Refining a nanobody against an anti-sigma factor antagonist

The target, an anti-sigma factor antagonist from Lachnospiraceae, possibly one domain of a larger protein: MKHAIYEVVDDRLVVHLPGEVDDHSSGRIQEETEKYLQGGGIRYMIFDFTNTSFMDSSGIGVLLGRYKRMKQLGGNVAVFGEDNRIKRILNISGIYQIMESLTK

The starting nanobody: QVQLVESGGALVQPGGSLRLSCAASGFSVSNSLPRWYRQAPGKEREWVAGMFVDPSRKSYEDSVKGRFTISRDDARNTVYLQMNSLKPEDTAVYYCNVFRRDFYWGQGTQVTVSS

Co-folded model of the target and the binder:
């Protein structure tokens, strides 16, 4: 999966992340998610890592930027679908301190 | 309240088939992201299959592709996992999982593949 897929479930924007979340994909993710937020009614942004095998500092940056944006709107952010490799990246980068994992 | 109840787990021989069911109550599966996970003894829970909100989109863990099929029946409010060509490695507790506002989990159903 080369591009993210965006779906709205109730008041949640679900972002199905691509296989690589890097400098190539991060700008489009920020741009597309912003369009959904400007449409209104979104109170949660949910990142689905099920098909993601790679993420670098640019990917972490877009997650942090979207977290800050959601907090400005009074909303929240969460993640799910991460495998052990992605869990380690999210843990080391501090994402789990600000985003709940719904995978459990 | 939201409830998920799995059923259909059994003891089967290698090469056999099973259909797992996950009956949902308290919400509609058609406006959700249904998924199946499994946990083998001594291993961490792993994702097996998932549906997108767009029902034409499905994804599978590599080791089950071509053997397992996730589906849902909106009229019965039920999610299914059709498991064909079962192998001993498929032995696990299978969990239904549905995302809507939060993730909701069932209690699990045991599948044992053994001769």
């Amino acid at each position: 999966m080369k591009h993210a897929i965006y779906e709205v479930v109730d008041d949640r924007l679900v972002v199905h992340l691509p296989g690589e979340v890097d400098d190539h994909s991060s700008g489009r993710i920020q741009e597309e998610t912003e369009k959904y937020l400007q449409g209104g009614g979104i109170r949660y942004m949910i990142f689905d890592f099920t098909n993601t095998s790679f993420m670098d500092s640019s990917g972490i940056g877009v997650l942090l930027g979207r977290y800050k944006r959601m907090k400005q709107l009074g909303g929240n952010v969460a993640v799910f679908g991460e495998d052990n490799r992605i869990k380690r990246i999210l843990n080391i980068s501090g994402i789990y301190q600000i985003m709940e994992s719904l995978t459990k | 309240q939201v409830q998920l109840v799995e059923s259909g787990g059994a003891l089967v021989q290698p090469g056999g088939s099973l259909r797992l069911s996950c009956a949902a109550s308290g919400f509609s599966v058609s406006n959700s992201l249904p998924r199946w996970y499994r946990q083998a003894p001594g291993k961490e829970r792993e994702w097996v299959a998932g549906m997108f909100v767009d029902p034409s989109r499905k994804s599978y863990e590599d080791s089950v592709k071509g053997r397992f099929t996730i589906s849902r029946d909106d009229a019965r409010n039920t999610v299914y996992l059709q498991m064909n060509s079962l192998k001993p490695e498929d032995t696990a507790v299978y969990y239904c999982n549905v995302f809507r506002r939060d993730f909701y989990w069932g209690q699990g159903t045991q599948v044992t593949v053994s001769s």

Residues are numbered sequentially along each chain, without an antibody numbering scheme. The site centers on the target's strands, which present hydrophobic I5, V9, V14 and F80 among polar and charged residues such as E7, R12, H16 and D48. Loop residues D10, T50 and L102 also take part. The nanobody meets this surface with all three CDR loops and framework residue W47.

Every structure and every effect on binding described here comes from computation, not from measurement.

1. Q: In the binder's CDR2, V53 rests against target E7 and makes a backbone hydrogen bond to it, while F99 in CDR3 leans on target R12. What do V53->Y and F99->V do together? A: The pair is predicted to be beneficial and becomes the running best. Y53 keeps the E7 contacts, reaches target V9 and V14, and hydrogen bonds to R12, while V99 touches target F80. The added hydrophobic contact may outweigh the loss of salt bridges from binder R35 and R100 to target D48 and D10, but this mutant cannot credit either mutation alone.

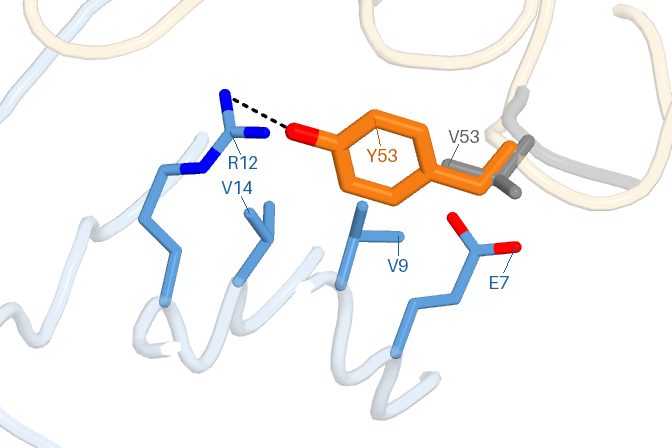
V53->Y beside target E7, V9, R12 and V14, with the old side chain gray, the new one orange and target residues blue. Here and below, any dashes link polar atoms that lie close in one sampled model; the text counts only contacts that most of the models share.

2. Q: The binder's F52, in CDR2, lies across target I5, E7 and H16. What follows from F52->S? A: The mutation is predicted to be strongly deleterious. The model no longer places the binder reliably, probably because a small, polar serine cannot cover the surface the ring did. F52 stays.

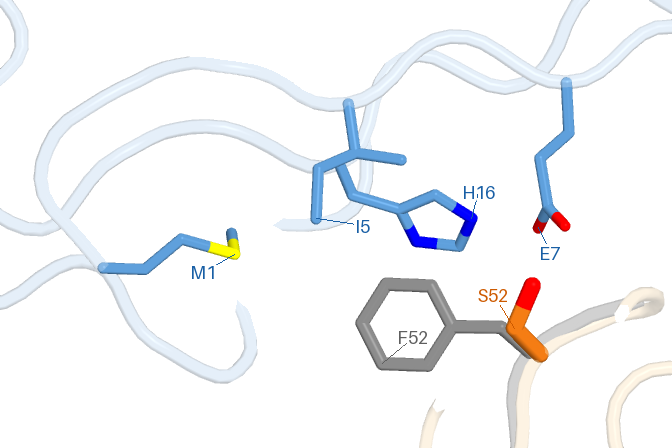
F52->S laid onto the earlier design's pose, with target M1, I5, E7 and H16.

3. Q: In CDR1, binder N31 only grazes target V9 and R12. How does N31->E fare? A: The predicted effect is neutral, and N31 stays. Although glutamate could in principle pair with R12, E31 finds no steady partner. Target R12 trades its hydrogen bond with binder Y53 for a backbone one with binder R100.

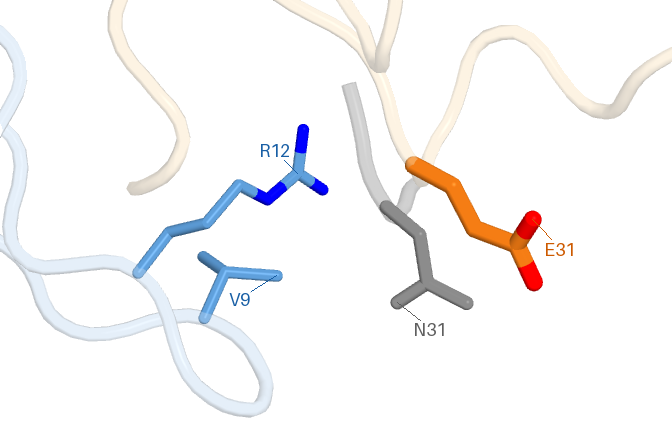
N31->E near target V9 and R12.

4. Q: Binder L33, in CDR1, nestles against target V14, H16 and F80, and R100, in CDR3, sits near the like charge of target R12. What about L33->I with R100->K? A: This mutant is predicted to be strongly deleterious and is set aside. I33 touches only V14, while K100 makes a backbone hydrogen bond to R12. Isoleucine branches closer to the backbone than leucine and may fit this patch poorly, though the two mutations are not separated.

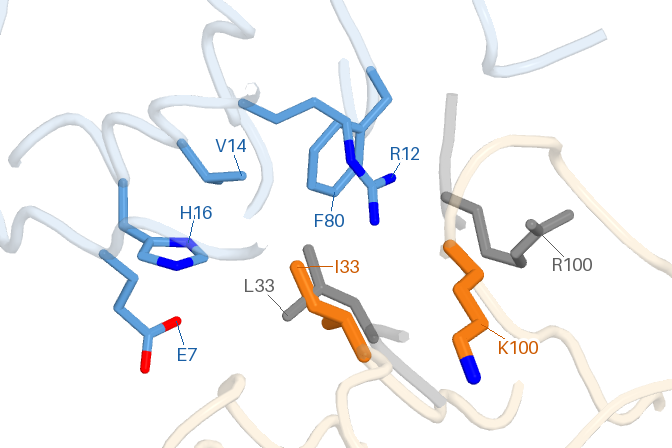
L33->I and R100->K with target E7, R12, V14, H16 and F80.

5. Q: Binder Y53 spans target E7, V9, R12 and V14. Binder R101, in CDR3, forms a salt bridge with target D11 and lies along R12 and Y44. What happens with Y53->R and R101->K? A: A large deleterious effect is predicted, so neither is kept. No dependable binding arrangement emerges. A positive charge at 53 may be unwelcome beside the target's valines and R12, but the lysine could also contribute.

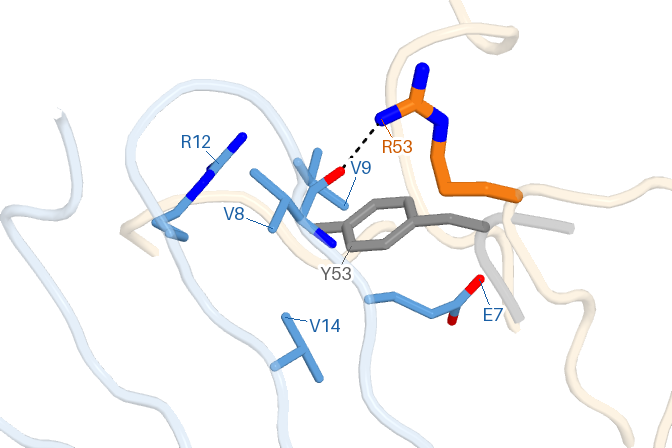
Y53->R with target E7, V8, V9, R12 and V14.

6. Q: Binder Y53 has a backbone hydrogen bond to target E7, a hydrogen bond to R12, and contact with V9 and V14. What does Y53->I do? A: It is predicted to be beneficial, giving a new running best. I53 keeps E7 and V9 but gives up R12 and V14. Binder N31 now settles against V9, and binder V99 and F103 gain target L102 and K104, respectively. A compact hydrophobic side chain may cover V9 while leaving its neighbors room to adjust.

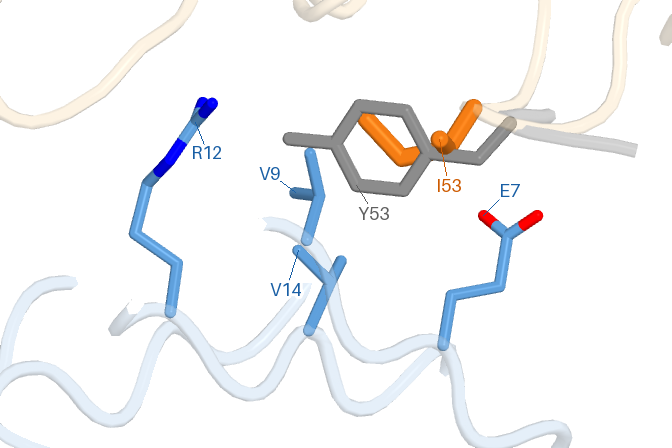
Y53->I with target E7, V9, R12 and V14.

7. Q: Binder N31 now touches target V9 and makes a backbone hydrogen bond to R12, while L33 contacts target V14 and F80. What comes of N31->Y with L33->Y? A: The prediction is strongly deleterious, and the running best stands. The binder's placement becomes uncertain. Two large rings may crowd CDR1 against the target's strands, although either could be responsible.

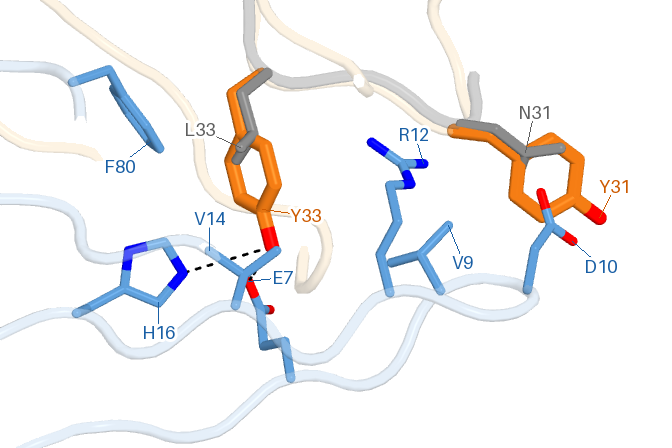
L33->Y and N31->Y with target E7, V9, D10, R12, V14, H16 and F80.

8. Q: The binder's F103, in CDR3, rests on L102 and K104 at the target's C-terminal end. How does F103->W fare? A: Tryptophan is predicted to be strongly deleterious and is not kept. It retains L102 but loses K104, suggesting that the larger ring is hard to accommodate here.

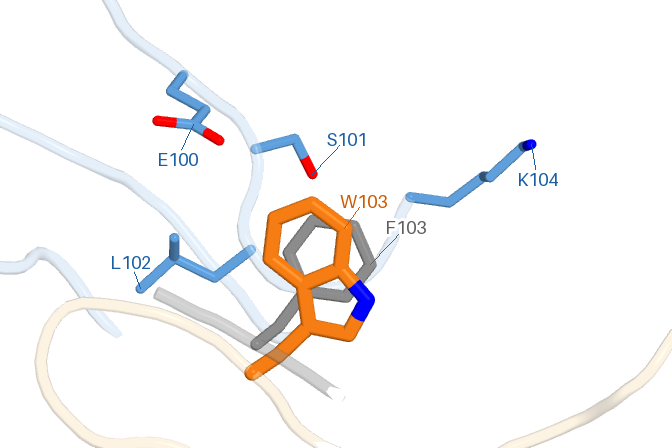
F103->W with target E100, S101, L102 and K104.

9. Q: With binder F103 still against target L102 and K104, what does F103->S do? A: A strongly beneficial effect is predicted, and this mutant becomes the running best. S103 still touches L102 and now hydrogen bonds to its backbone, while binder V99 loses its L102 contact. An exposed stretch of backbone plausibly suits a small hydroxyl group better than either aromatic ring.

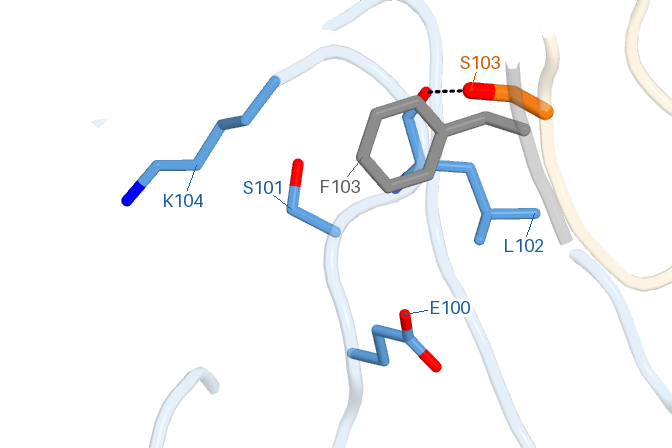
F103->S with target E100, S101, L102 and K104.

10. Q: Binder F52 covers target I5, E7 and H16, and binder R101 pairs with target D11 while lying along R12 and Y44. What follows from F52->T with R101->G? A: Together they are predicted to be strongly deleterious and are dropped. The model cannot settle on a binding position. Losing the ring at 52 may suffice, given the serine result, but glycine also removes all of the arginine's side-chain contacts.

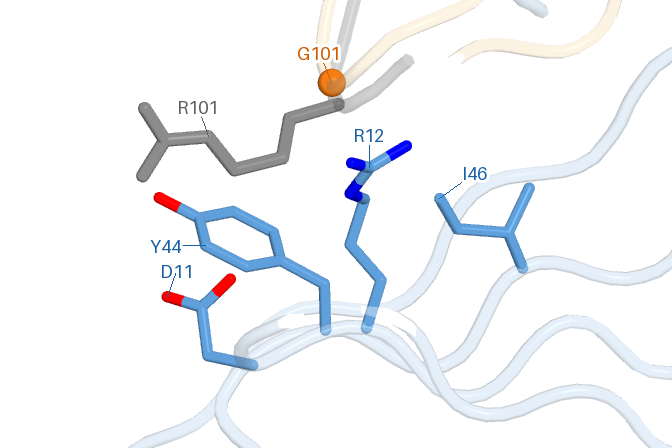
R101->G laid onto the earlier design's pose, with target D11, R12, Y44 and I46.

11. Q: Binder I53 contacts target E7 and V9, while binder D102, in CDR3, just brushes target L102. What about I53->R with D102->F? A: The pair is predicted to be strongly deleterious, leaving the running best unchanged. Both new residues keep their predecessors' contacts. Elsewhere, binder N31 trades target V9 for a hydrogen bond to D10, and binder R101 slips off target R12. These shifts do not clearly explain the result. Arginine at 53 has now appeared in two unfavorable mutants, but never alone.

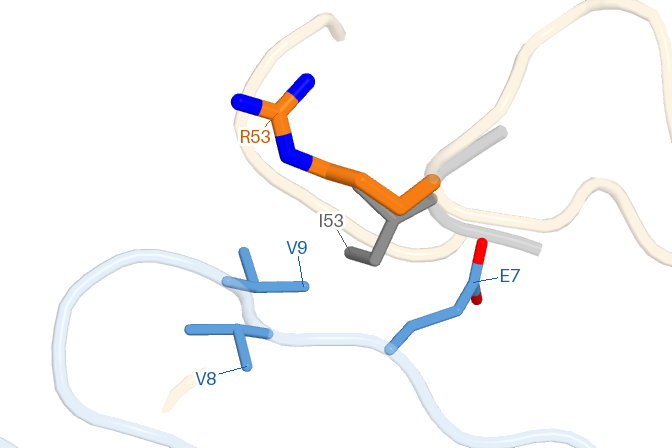
I53->R with target E7, V8 and V9.

12. Q: The ring of binder F52 sits on target I5, E7 and H16. What is the effect of F52->Y? A: It is predicted to be neutral, so F52 remains. Y52 touches the same residues, which suggests that the ring does the work and the hydroxyl adds little.

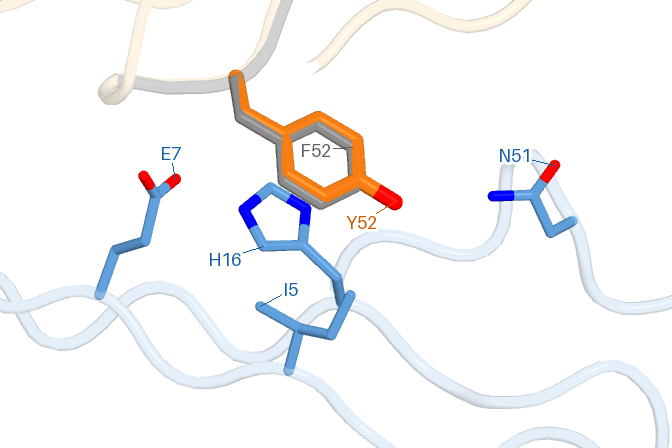
F52->Y with target I5, E7, H16 and N51.

13. Q: Binder L33 lies against target V14 and F80. How does L33->F compare? A: Phenylalanine is predicted to be deleterious, and leucine is retained. F33 keeps V14 but touches H16 in place of F80. Hydrophobicity alone seems insufficient here, and leucine's shape may be what lets it reach both V14 and F80.

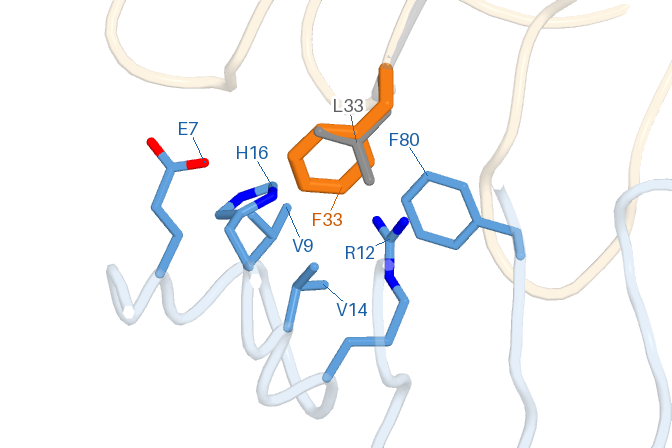
L33->F with target E7, V9, R12, V14, H16 and F80.

14. Q: Binder R100 lies close to target R12, another positive charge. What does R100->M do? A: The change is predicted to be neutral and is not carried forward. M100 only skims target R12, I46 and L102, and binder D102 now sits near the like charge of target E100. One repulsion may have replaced another, or position 100 may simply matter little.

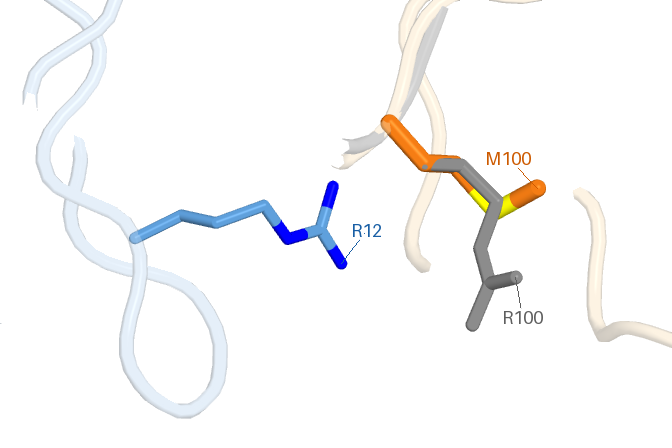
R100->M near target R12.

15. Q: Binder V99 touches target F80. What happens on restoring the starting residue with V99->F? A: The reversal is predicted to be strongly deleterious, so V99 stays. F99 contacts both F80 and L102, and binder L33 and W47 gain target H16 and N51. However, L33 loses V14, binder N31 loses its backbone hydrogen bond to R12, and binder R101 loses its salt bridge with D11. The bulkier residue appears to displace its neighbors.

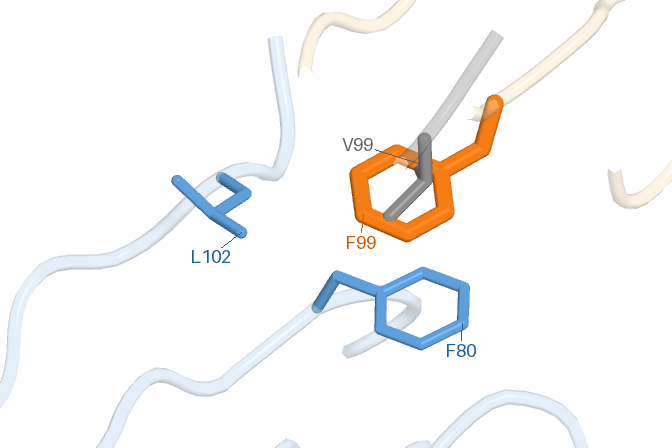
V99->F with target F80 and L102.

16. Q: Binder I53 contacts target E7 and V9, and V99 contacts target F80. What if both revert, through I53->V and V99->F? A: Again the prediction is strongly deleterious, and neither is kept. V53 holds E7 but not V9, and F99 touches F80 and L102. Binder R35 regains its salt bridge with target D48, but N31 loses target V9 and R12, and R101 loses target Y44. Since V99->F alone has a large predicted cost, the share due to I53->V is unclear.

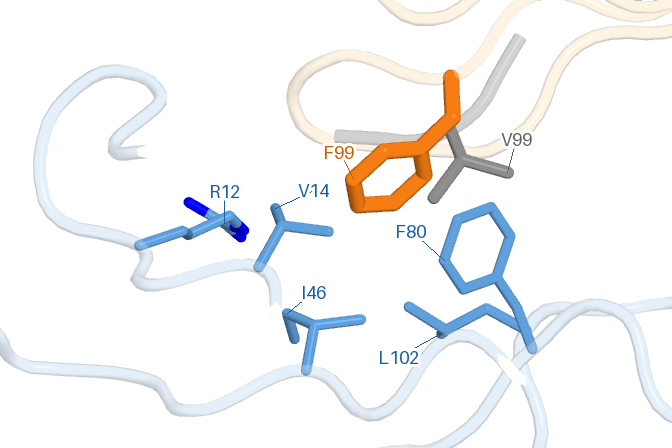
V99->F with target R12, V14, I46, F80 and L102.

17. Q: Binder R101 forms a salt bridge with target D11 and rests along R12 and Y44. What does R101->K do by itself? A: The predicted outcome is neutral, and R101 remains. K101 keeps only the Y44 contact, so the salt bridge seems dispensable. This also points toward Y53->R as the problem in mutant 5, although the background has changed since then.

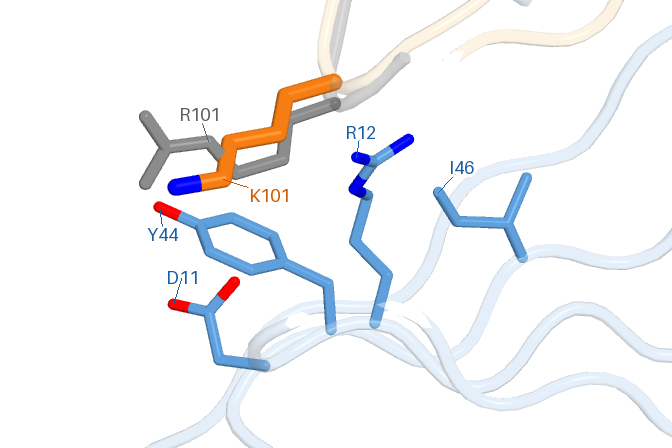
R101->K with target D11, R12, Y44 and I46.

18. Q: Binder L33 meets target V14 and F80, and I53 meets target E7 and V9. What results from L33->R with I53->W? A: The combination is predicted to be strongly deleterious and is not adopted. The model offers no trustworthy placement. A charge against the V14 and F80 patch, excess bulk at 53, or both could be responsible.

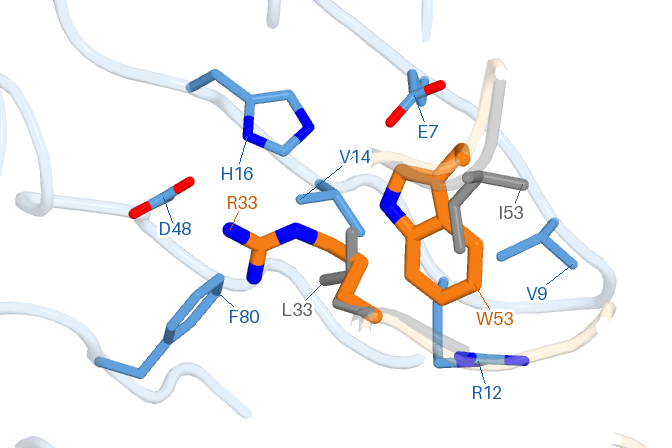
L33->R and I53->W laid onto the earlier design's pose, with target E7, V9, R12, V14, H16, D48 and F80.

The overall best is mutant 9, which carries V53->I, F99->V and F103->S. It is predicted to bind far better than the start, and its interface is modelled with confidence.

The final sequence: QVQLVESGGALVQPGGSLRLSCAASGFSVSNSLPRWYRQAPGKEREWVAGMFIDPSRKSYEDSVKGRFTISRDDARNTVYLQMNSLKPEDTAVYYCNVVRRDSYWGQGTQVTVSS

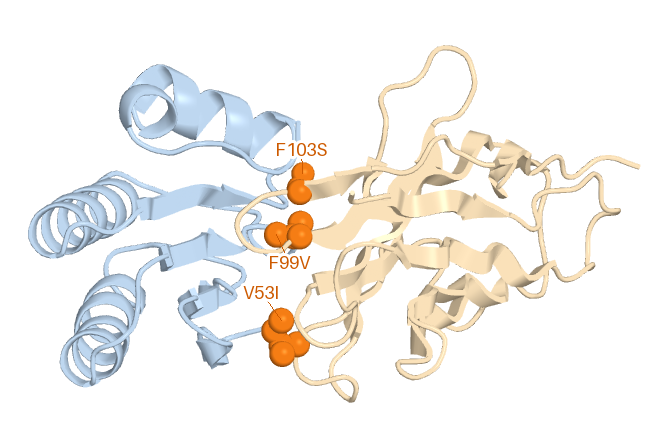
The final complex, with the target pale blue, the binder pale orange and side chains that differ from the start as orange spheres.

For this target, the predictions favor well-fitted hydrophobic side chains across the strands. In the binder, that means an aromatic F or Y at 52 over target I5, E7 and H16, isoleucine at 53 against V9, leucine at 33 between V14 and F80, and a compact valine at 99 beside F80. At 103 they favor serine, which can hydrogen bond to the backbone of target L102.

Backbone hydrogen bonds from binder 53 and 54 to target E7 accompany this core. So do contacts from binder R35 and W47 to target T50, R57 to I5, and E44 to N84, although those four binder residues are untested. Binder positions 31, 100 and 101 each tolerate the single substitution tried, and individual salt bridges appear less important than fit.

The predictions argue against losing the ring at 52 and against adding bulk at 33, 99 or 103. Arginine at 33 or 53 and tryptophan at 53 also look risky, though that evidence comes only from double mutants.